Minibinder variants against Nocardioides psychrotolerans shikimate kinase

Target, shikimate kinase: MVLIGTMGVGKSSVAAALAGLLTTRGIPHARLDLDDVRRAWPAPADDPFHFALTTQNLSCLSTSFVRSGAEPLVLAGVIETRSGLATFSAAIDMPLTVCRLTASPDVLRRRLTARHLDDDEALRWHLARAPELDRILDAALLEACSVDVSTSTVSAAARDVARVVGWLQHPAC

Starting binder: SLSPRNQAIVAILDAILDIIADLEAIYEDDTGYAPGSPSEQAAVKRGDPLPPGPSERRRAIRAILRDLKRRVEALRDRVRQ

Predicted starting complex, target first:
């Protein structure tokens, strides 16, 4: 599965908490963040976004994790288009269930302001980009389900994700 | 099985871990771009700056949270023994 959402919704933190629920239930799993699999410098001149590196690392890591016994894969990151989702699903060699995290604009602003205190340039950039990305995701409609995290703790959000994707249907709660 | 006292201590440590997780969500590092996405390509064409990396302050906060999480988890594991 993949957790998507705009900046400030807590995608990686909710993914980590969801993985913690799987650990408590004794379910072998792995977790990946799409930003982490392309953190390399410099980018090649013919691939300035590290798109090839992203797909290569997703394929290699997913294969390695499945060979080590992982059953679900928990991904977090940004996906803007259905063709992008299809590309990452093909690289991982499995269908991806998409769950979108949403939060109110006020919650996003408060989190991003706290995050980027004393960095006015970063704050301006994030405050502009977060609503833009939220609108892109609204239009793309990639998610099978969504969880509003505006008033939720990370733990509560992770439990809600597990419930809506059907990971709590068995007596492991 | 744990004694009622140790069950209460584990519950407190779990509550502290929940608070740490909520703080981690505020300070997590995300770029806001999908690899190879239309938004990323458009930003490069406009000459927009890349998203700034974490400030020294944000890196310090995340390091403190990571250390606190590790210490609380270790205490919880000891209580469960």

The binder's first helix lay against target Val154, Ser13 and Arg115. The following loop ran past target Lys11, Arg39 and Arg38 to Val78 and Phe88. The second helix met target Glu80 and Phe49, and the third reached target Ala114, Arg115 and Leu117. All structures and outcomes here were computed, and none was measured experimentally.

Each variant was built on and compared with the reference, the best design up to that point. Replacements always refer to binder residues.

1. Val44Ile with Leu50Val improved the modelled interface, and this variant became the reference. Ile44 kept the contact with target Phe49 and also reached Pro48, while Val50 met Phe49 where leucine had lacked a steady partner. Fuller cover of this nonpolar patch probably helped, though neither replacement was tested alone.

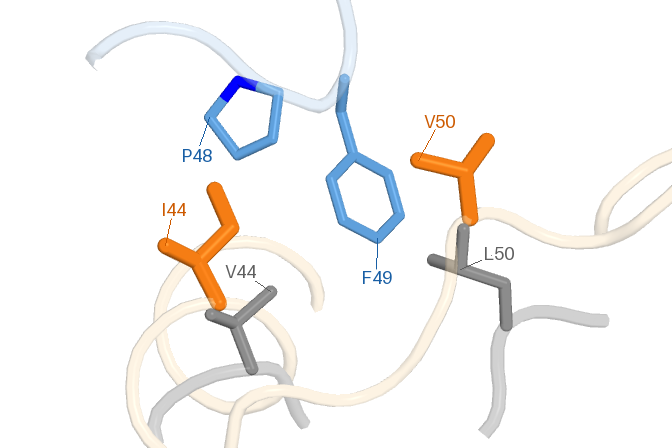
Val44Ile and Leu50Val beside target Pro48 and Phe49, with old side chains gray, new ones orange and target residues blue. Here and below, any dashes link polar atoms that lie close in one sampled model; the text goes by what most predictions agree on, which may be fewer bonds.

2. Asp30Asn with Ile44Leu scored far below the reference. Asp30 had formed a salt bridge with target Lys11, which the neutral asparagine only grazed. Leu44 held on to target Phe49 but lost Pro48. Removing a negative charge from a basic site was a likely cost, possibly compounded by the reduced packing.

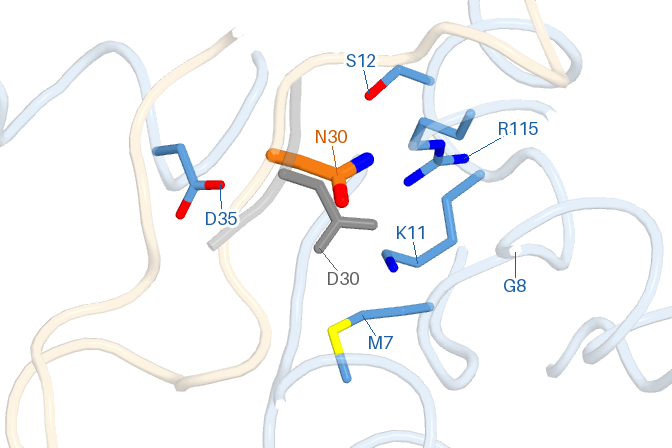
Asp30Asn among target Lys11, Ser12, Asp35 and Arg115.

3. Ala21Phe and Arg57Leu together were predicted to weaken binding. Phe21 rested on target Val154, as alanine had. Arg57 had hydrogen-bonded to the backbone of target Ala114 and Arg115 and paired with Asp118, whereas leucine merely lay against Asp118. Losing those polar links seemed the likelier cause.

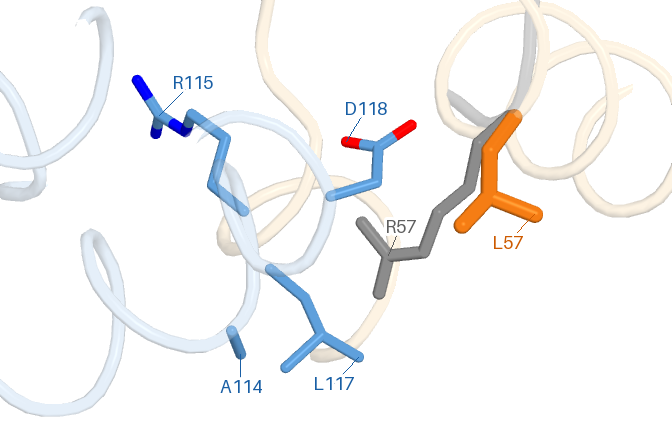
Arg57Leu near target Ala114, Arg115, Leu117 and Asp118.

4. With Ala21Arg and Ile26Met, the modelled interface deteriorated. Arg21 found no partner beyond target Val154. Met26 lay against target Arg111 and Ala114 but lacked isoleucine's backbone hydrogen bond to Arg115, suggesting that the new packing was a poor exchange.

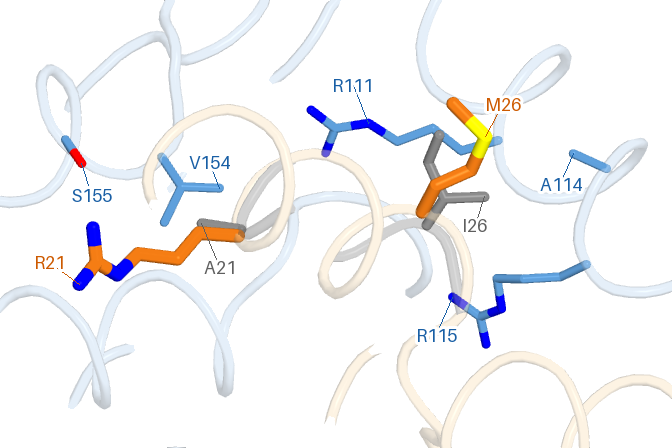
Ile26Met and Ala21Arg with target Arg111, Ala114, Arg115 and Val154.

5. The variant carrying Glu24Tyr and Pro35Lys scored far below the reference. Binder position 24 hardly reached target Ser13 in either form. Pro35 had nestled against target Arg38, Thr54 and Phe88, but lysine only brushed Arg38, perhaps repelled by its charge. The binder shifted, and its Asp30 lost the salt bridge to target Lys11.

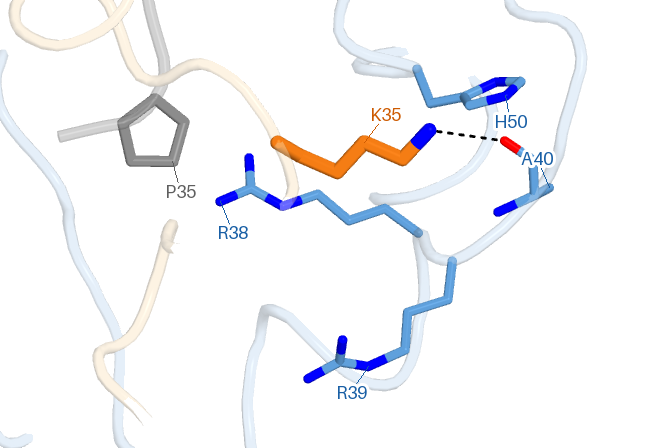
Pro35Lys near target Arg38 and Arg39, with the old binder laid onto the new pose.

6. Ala21Leu plus Pro35Glu was predicted to weaken binding. Leu21 stayed on target Val154. Glu35 gained a salt bridge to target Arg38 and a hydrogen bond to Thr54, but gave up Phe88. The new polar bonds may not have repaid the loss of proline's rigidity and nonpolar fit.

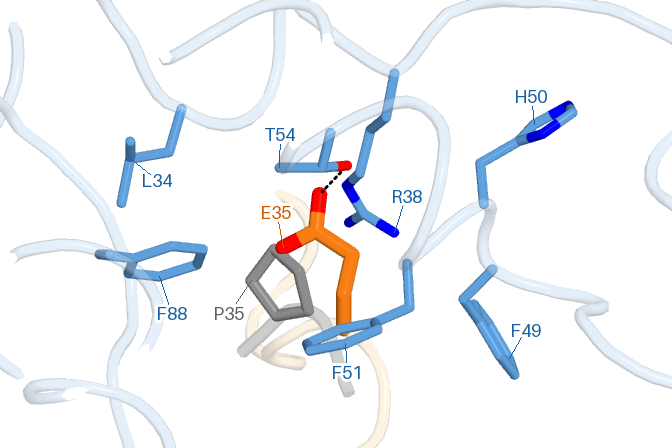
Pro35Glu among target Arg38, Phe49, Thr54 and Phe88.

7. The modelled interface deteriorated with Asp22Asn and Glu40Trp. Asn22 preserved the contacts with target Thr153 and Val154. Trp40 remained on target Phe49 without glutamate's salt bridge to Arg38, and binder Val50 came off Phe49. The bulky ring may have fitted this space poorly.

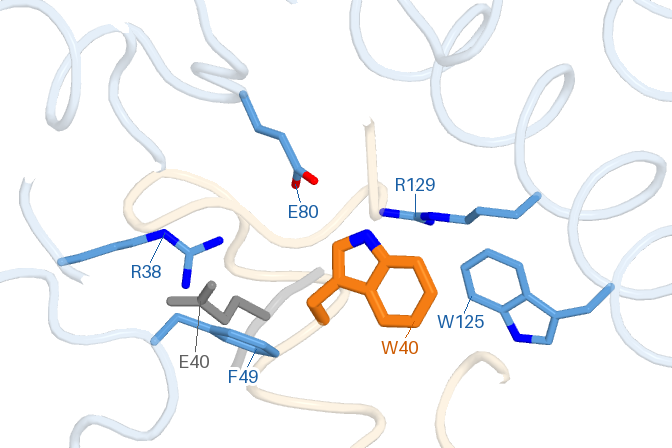
Glu40Trp with target Arg38, Phe49, Trp125 and Arg129.

8. Ala34Met with Gly36Arg scored below the reference. Ala34 had fitted against target Val78, Ile79 and Glu80; in a shifted pose, methionine met Met7 and His126 instead. Arg36 made a backbone hydrogen bond to target Trp125, where glycine had skimmed Phe51. Binder Asp30 lost its salt bridge to target Lys11. The loop probably lacked room for the added bulk.

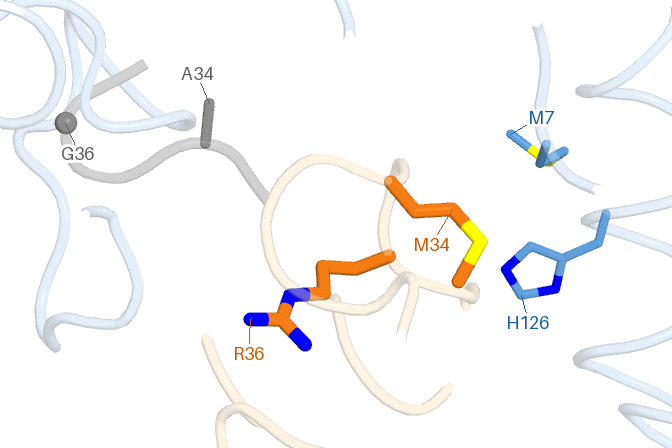
Ala34Met and Gly36Arg with target Met7 and His126, the old binder overlaid on the new pose.

9. Glu28Arg and Pro35Gln were predicted to weaken binding greatly. The binder could not be placed reliably, so no new contacts could be read. Glu28 had hydrogen-bonded to the backbone of target Ser12 and Ser13. Such backbone groups at the start of a helix generally suit an anion, making arginine a plausible mismatch, although Pro35 was lost too.

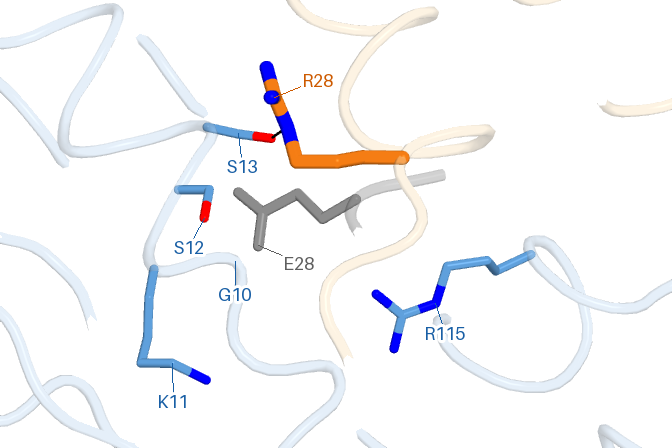
Glu28Arg with target Gly10, Lys11, Ser12 and Ser13.

10. With Pro35Arg and Ser37Phe, the variant scored below the reference. Arg35 left proline's site for target Trp125, while Phe37 added target Val78 to serine's contact with Glu80. The binder moved, and its Asp29 lost both the salt bridge and the hydrogen bond to target Arg39. Displacement of the loop may have outweighed the added packing.

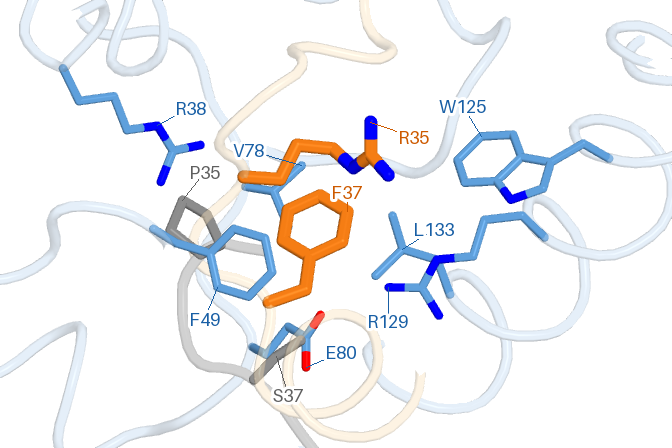
Pro35Arg and Ser37Phe near target Val78, Glu80 and Trp125, with the old binder superimposed on the new pose.

11. Glu40Met with Arg58Gln was predicted to strengthen binding, and both were carried into the new reference. Met40 gave up the salt bridge to target Arg38 but extended its packing from Phe49 to Trp125 and Arg129. Gln58 stayed against target Arg115 without arginine's like charge. Better nonpolar contact, relief of repulsion or both could explain the gain.

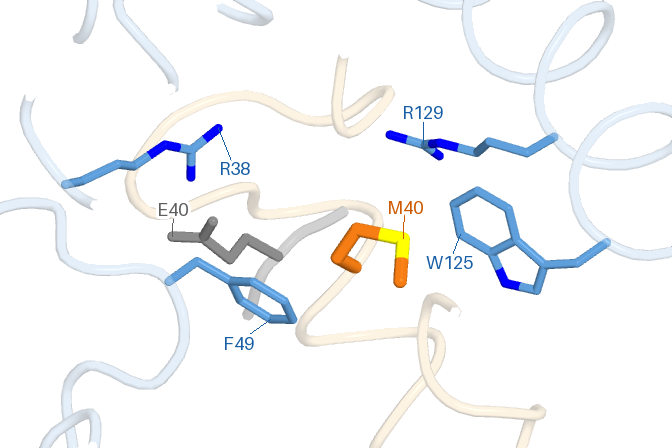
Glu40Met among target Arg38, Phe49, Trp125 and Arg129.

12. Asp18Gln and Asp30Trp made the modelled interface deteriorate sharply. Gln18 retained the hydrogen bond to target Ser155. Trp30 lay against target Met7, Lys11, Val78 and Leu133, but aspartate's salt bridges to Lys11 and Arg115 were gone. As with asparagine, the missing charge was the likeliest problem.

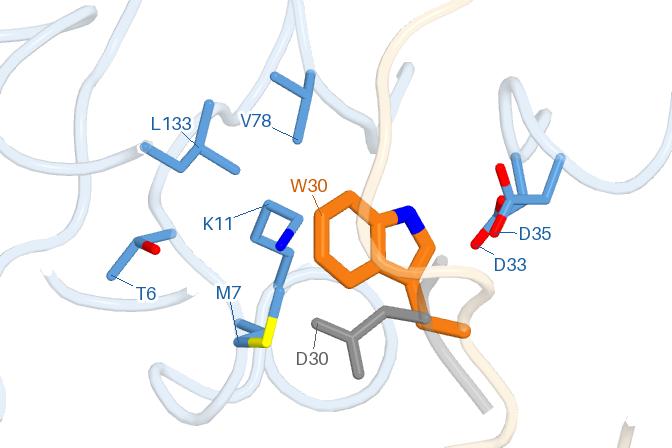
Asp30Trp among target Met7, Lys11, Val78 and Leu133.

13. Met40Gln with Arg46Ala scored below the reference. Gln40 kept target Phe49 but lost Trp125 and Arg129, while Ala46 gave up only a marginal contact with target Glu132. Since glutamine is close to methionine in size, this pointed to the value of a nonpolar side chain at binder position 40.

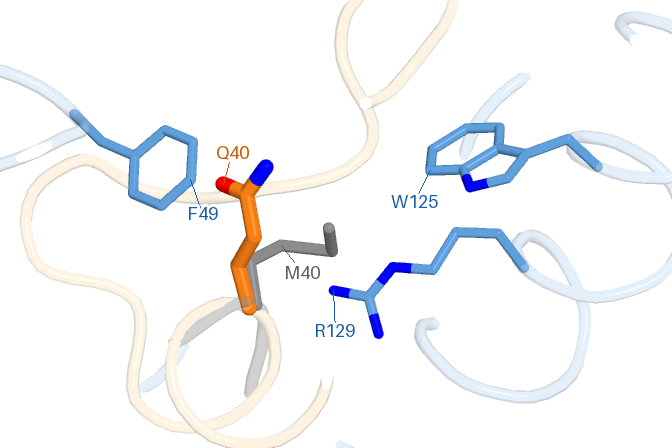
Met40Gln beside target Phe49, Trp125 and Arg129.

14. Pro38His and Pro52Asn were predicted to weaken binding. His38 scarcely reached target Glu80, on which proline had rested. Pro52 had lain against target Ala122, Trp125 and His126, and asparagine held none of them steadily. Both lost packing and a looser backbone may have contributed.

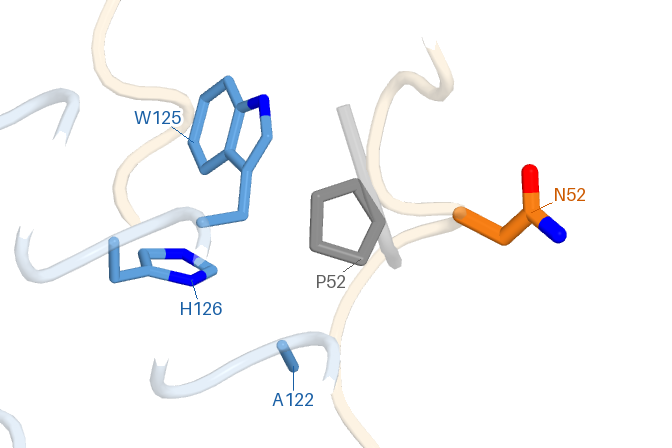
Pro52Asn near target Ala122, Trp125 and His126.

15. The modelled interface deteriorated with Ile26Leu and Ser37Glu. Leu26 reproduced isoleucine's contacts. Ser37 had hydrogen-bonded to target Glu80; glutamate bonded to that residue's backbone and touched Ile79, but brought two negative charges together. This repulsion may have been responsible, along with backbone hydrogen bonds lost by binder Asp29 and Thr31.

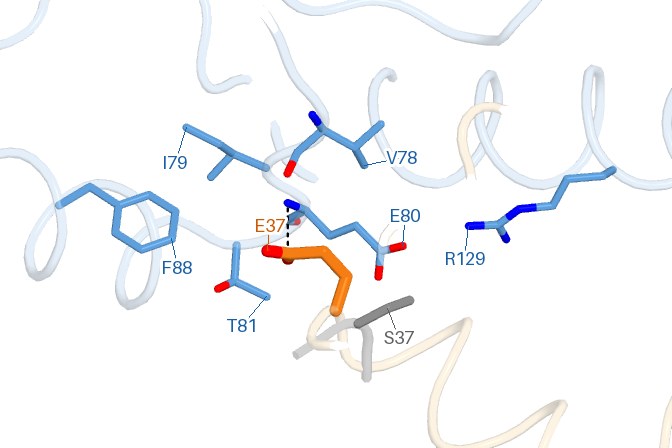
Ser37Glu beside target Ile79 and Glu80.

16. Glu24Gln with Val50Leu scored about level with the reference, which was retained. Before and after, binder position 24 only brushed target Ser13, and position 50 only brushed target Trp125. Restoring leucine at no evident cost hinted that Val50 mattered little in this background.

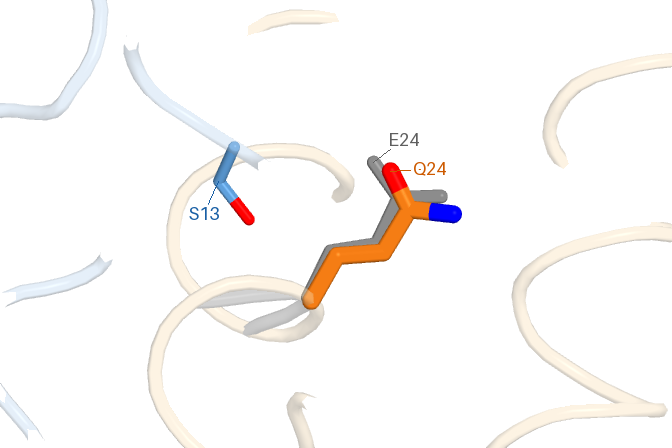
Glu24Gln near target Ser13.

The best design overall was variant 11, which carried Glu40Met, Val44Ile, Leu50Val and Arg58Gln. It scored far above the starting binder, and its interface was predicted with confidence.

Final binder: SLSPRNQAIVAILDAILDIIADLEAIYEDDTGYAPGSPSMQAAIKRGDPVPPGPSERQRAIRAILRDLKRRVEALRDRVRQ

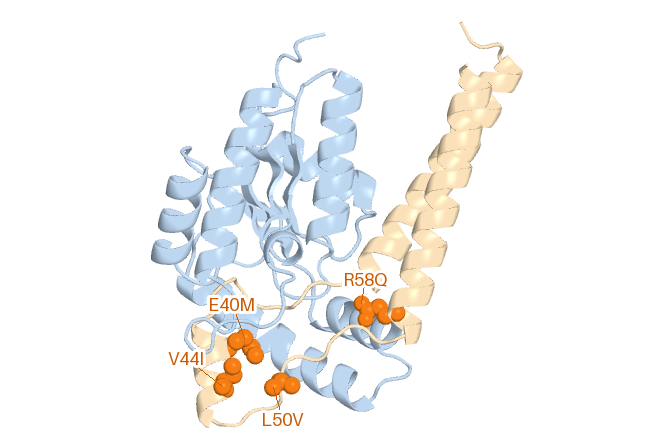
The whole final complex, with the target pale blue, the binder pale orange and side chains that differ from the start as orange spheres.

The predictions favored a binder anchored by its loop at positions 28 to 37, although the pairing of replacements left each single-position preference an inference. The loop's first part was best kept acidic, with Glu28 at the backbone of target Ser12 and Ser13, Asp29 at target Arg39, and Asp30 at target Lys11 and Arg115. Its second part suited the compact residues Ala34, Pro35, Gly36 and Ser37. Every variant that replaced Pro35 scored below its reference.

Beyond that loop, the predictions favored nonpolar packing: a flexible Met40 against target Phe49 and Trp125, Ile44 over target Pro48 and Phe49, and Pro52 on target Trp125 and His126. Near target Arg115, they favored a hydrogen-bonding Arg57 and a neutral Gln58 on the binder. The changes to avoid were removing the loop's acids, crowding its small residues and placing like charges beside target Arg38, Glu80 or Arg115. Larger side chains at binder position 21 found no new partners and appeared only in variants that scored below the reference.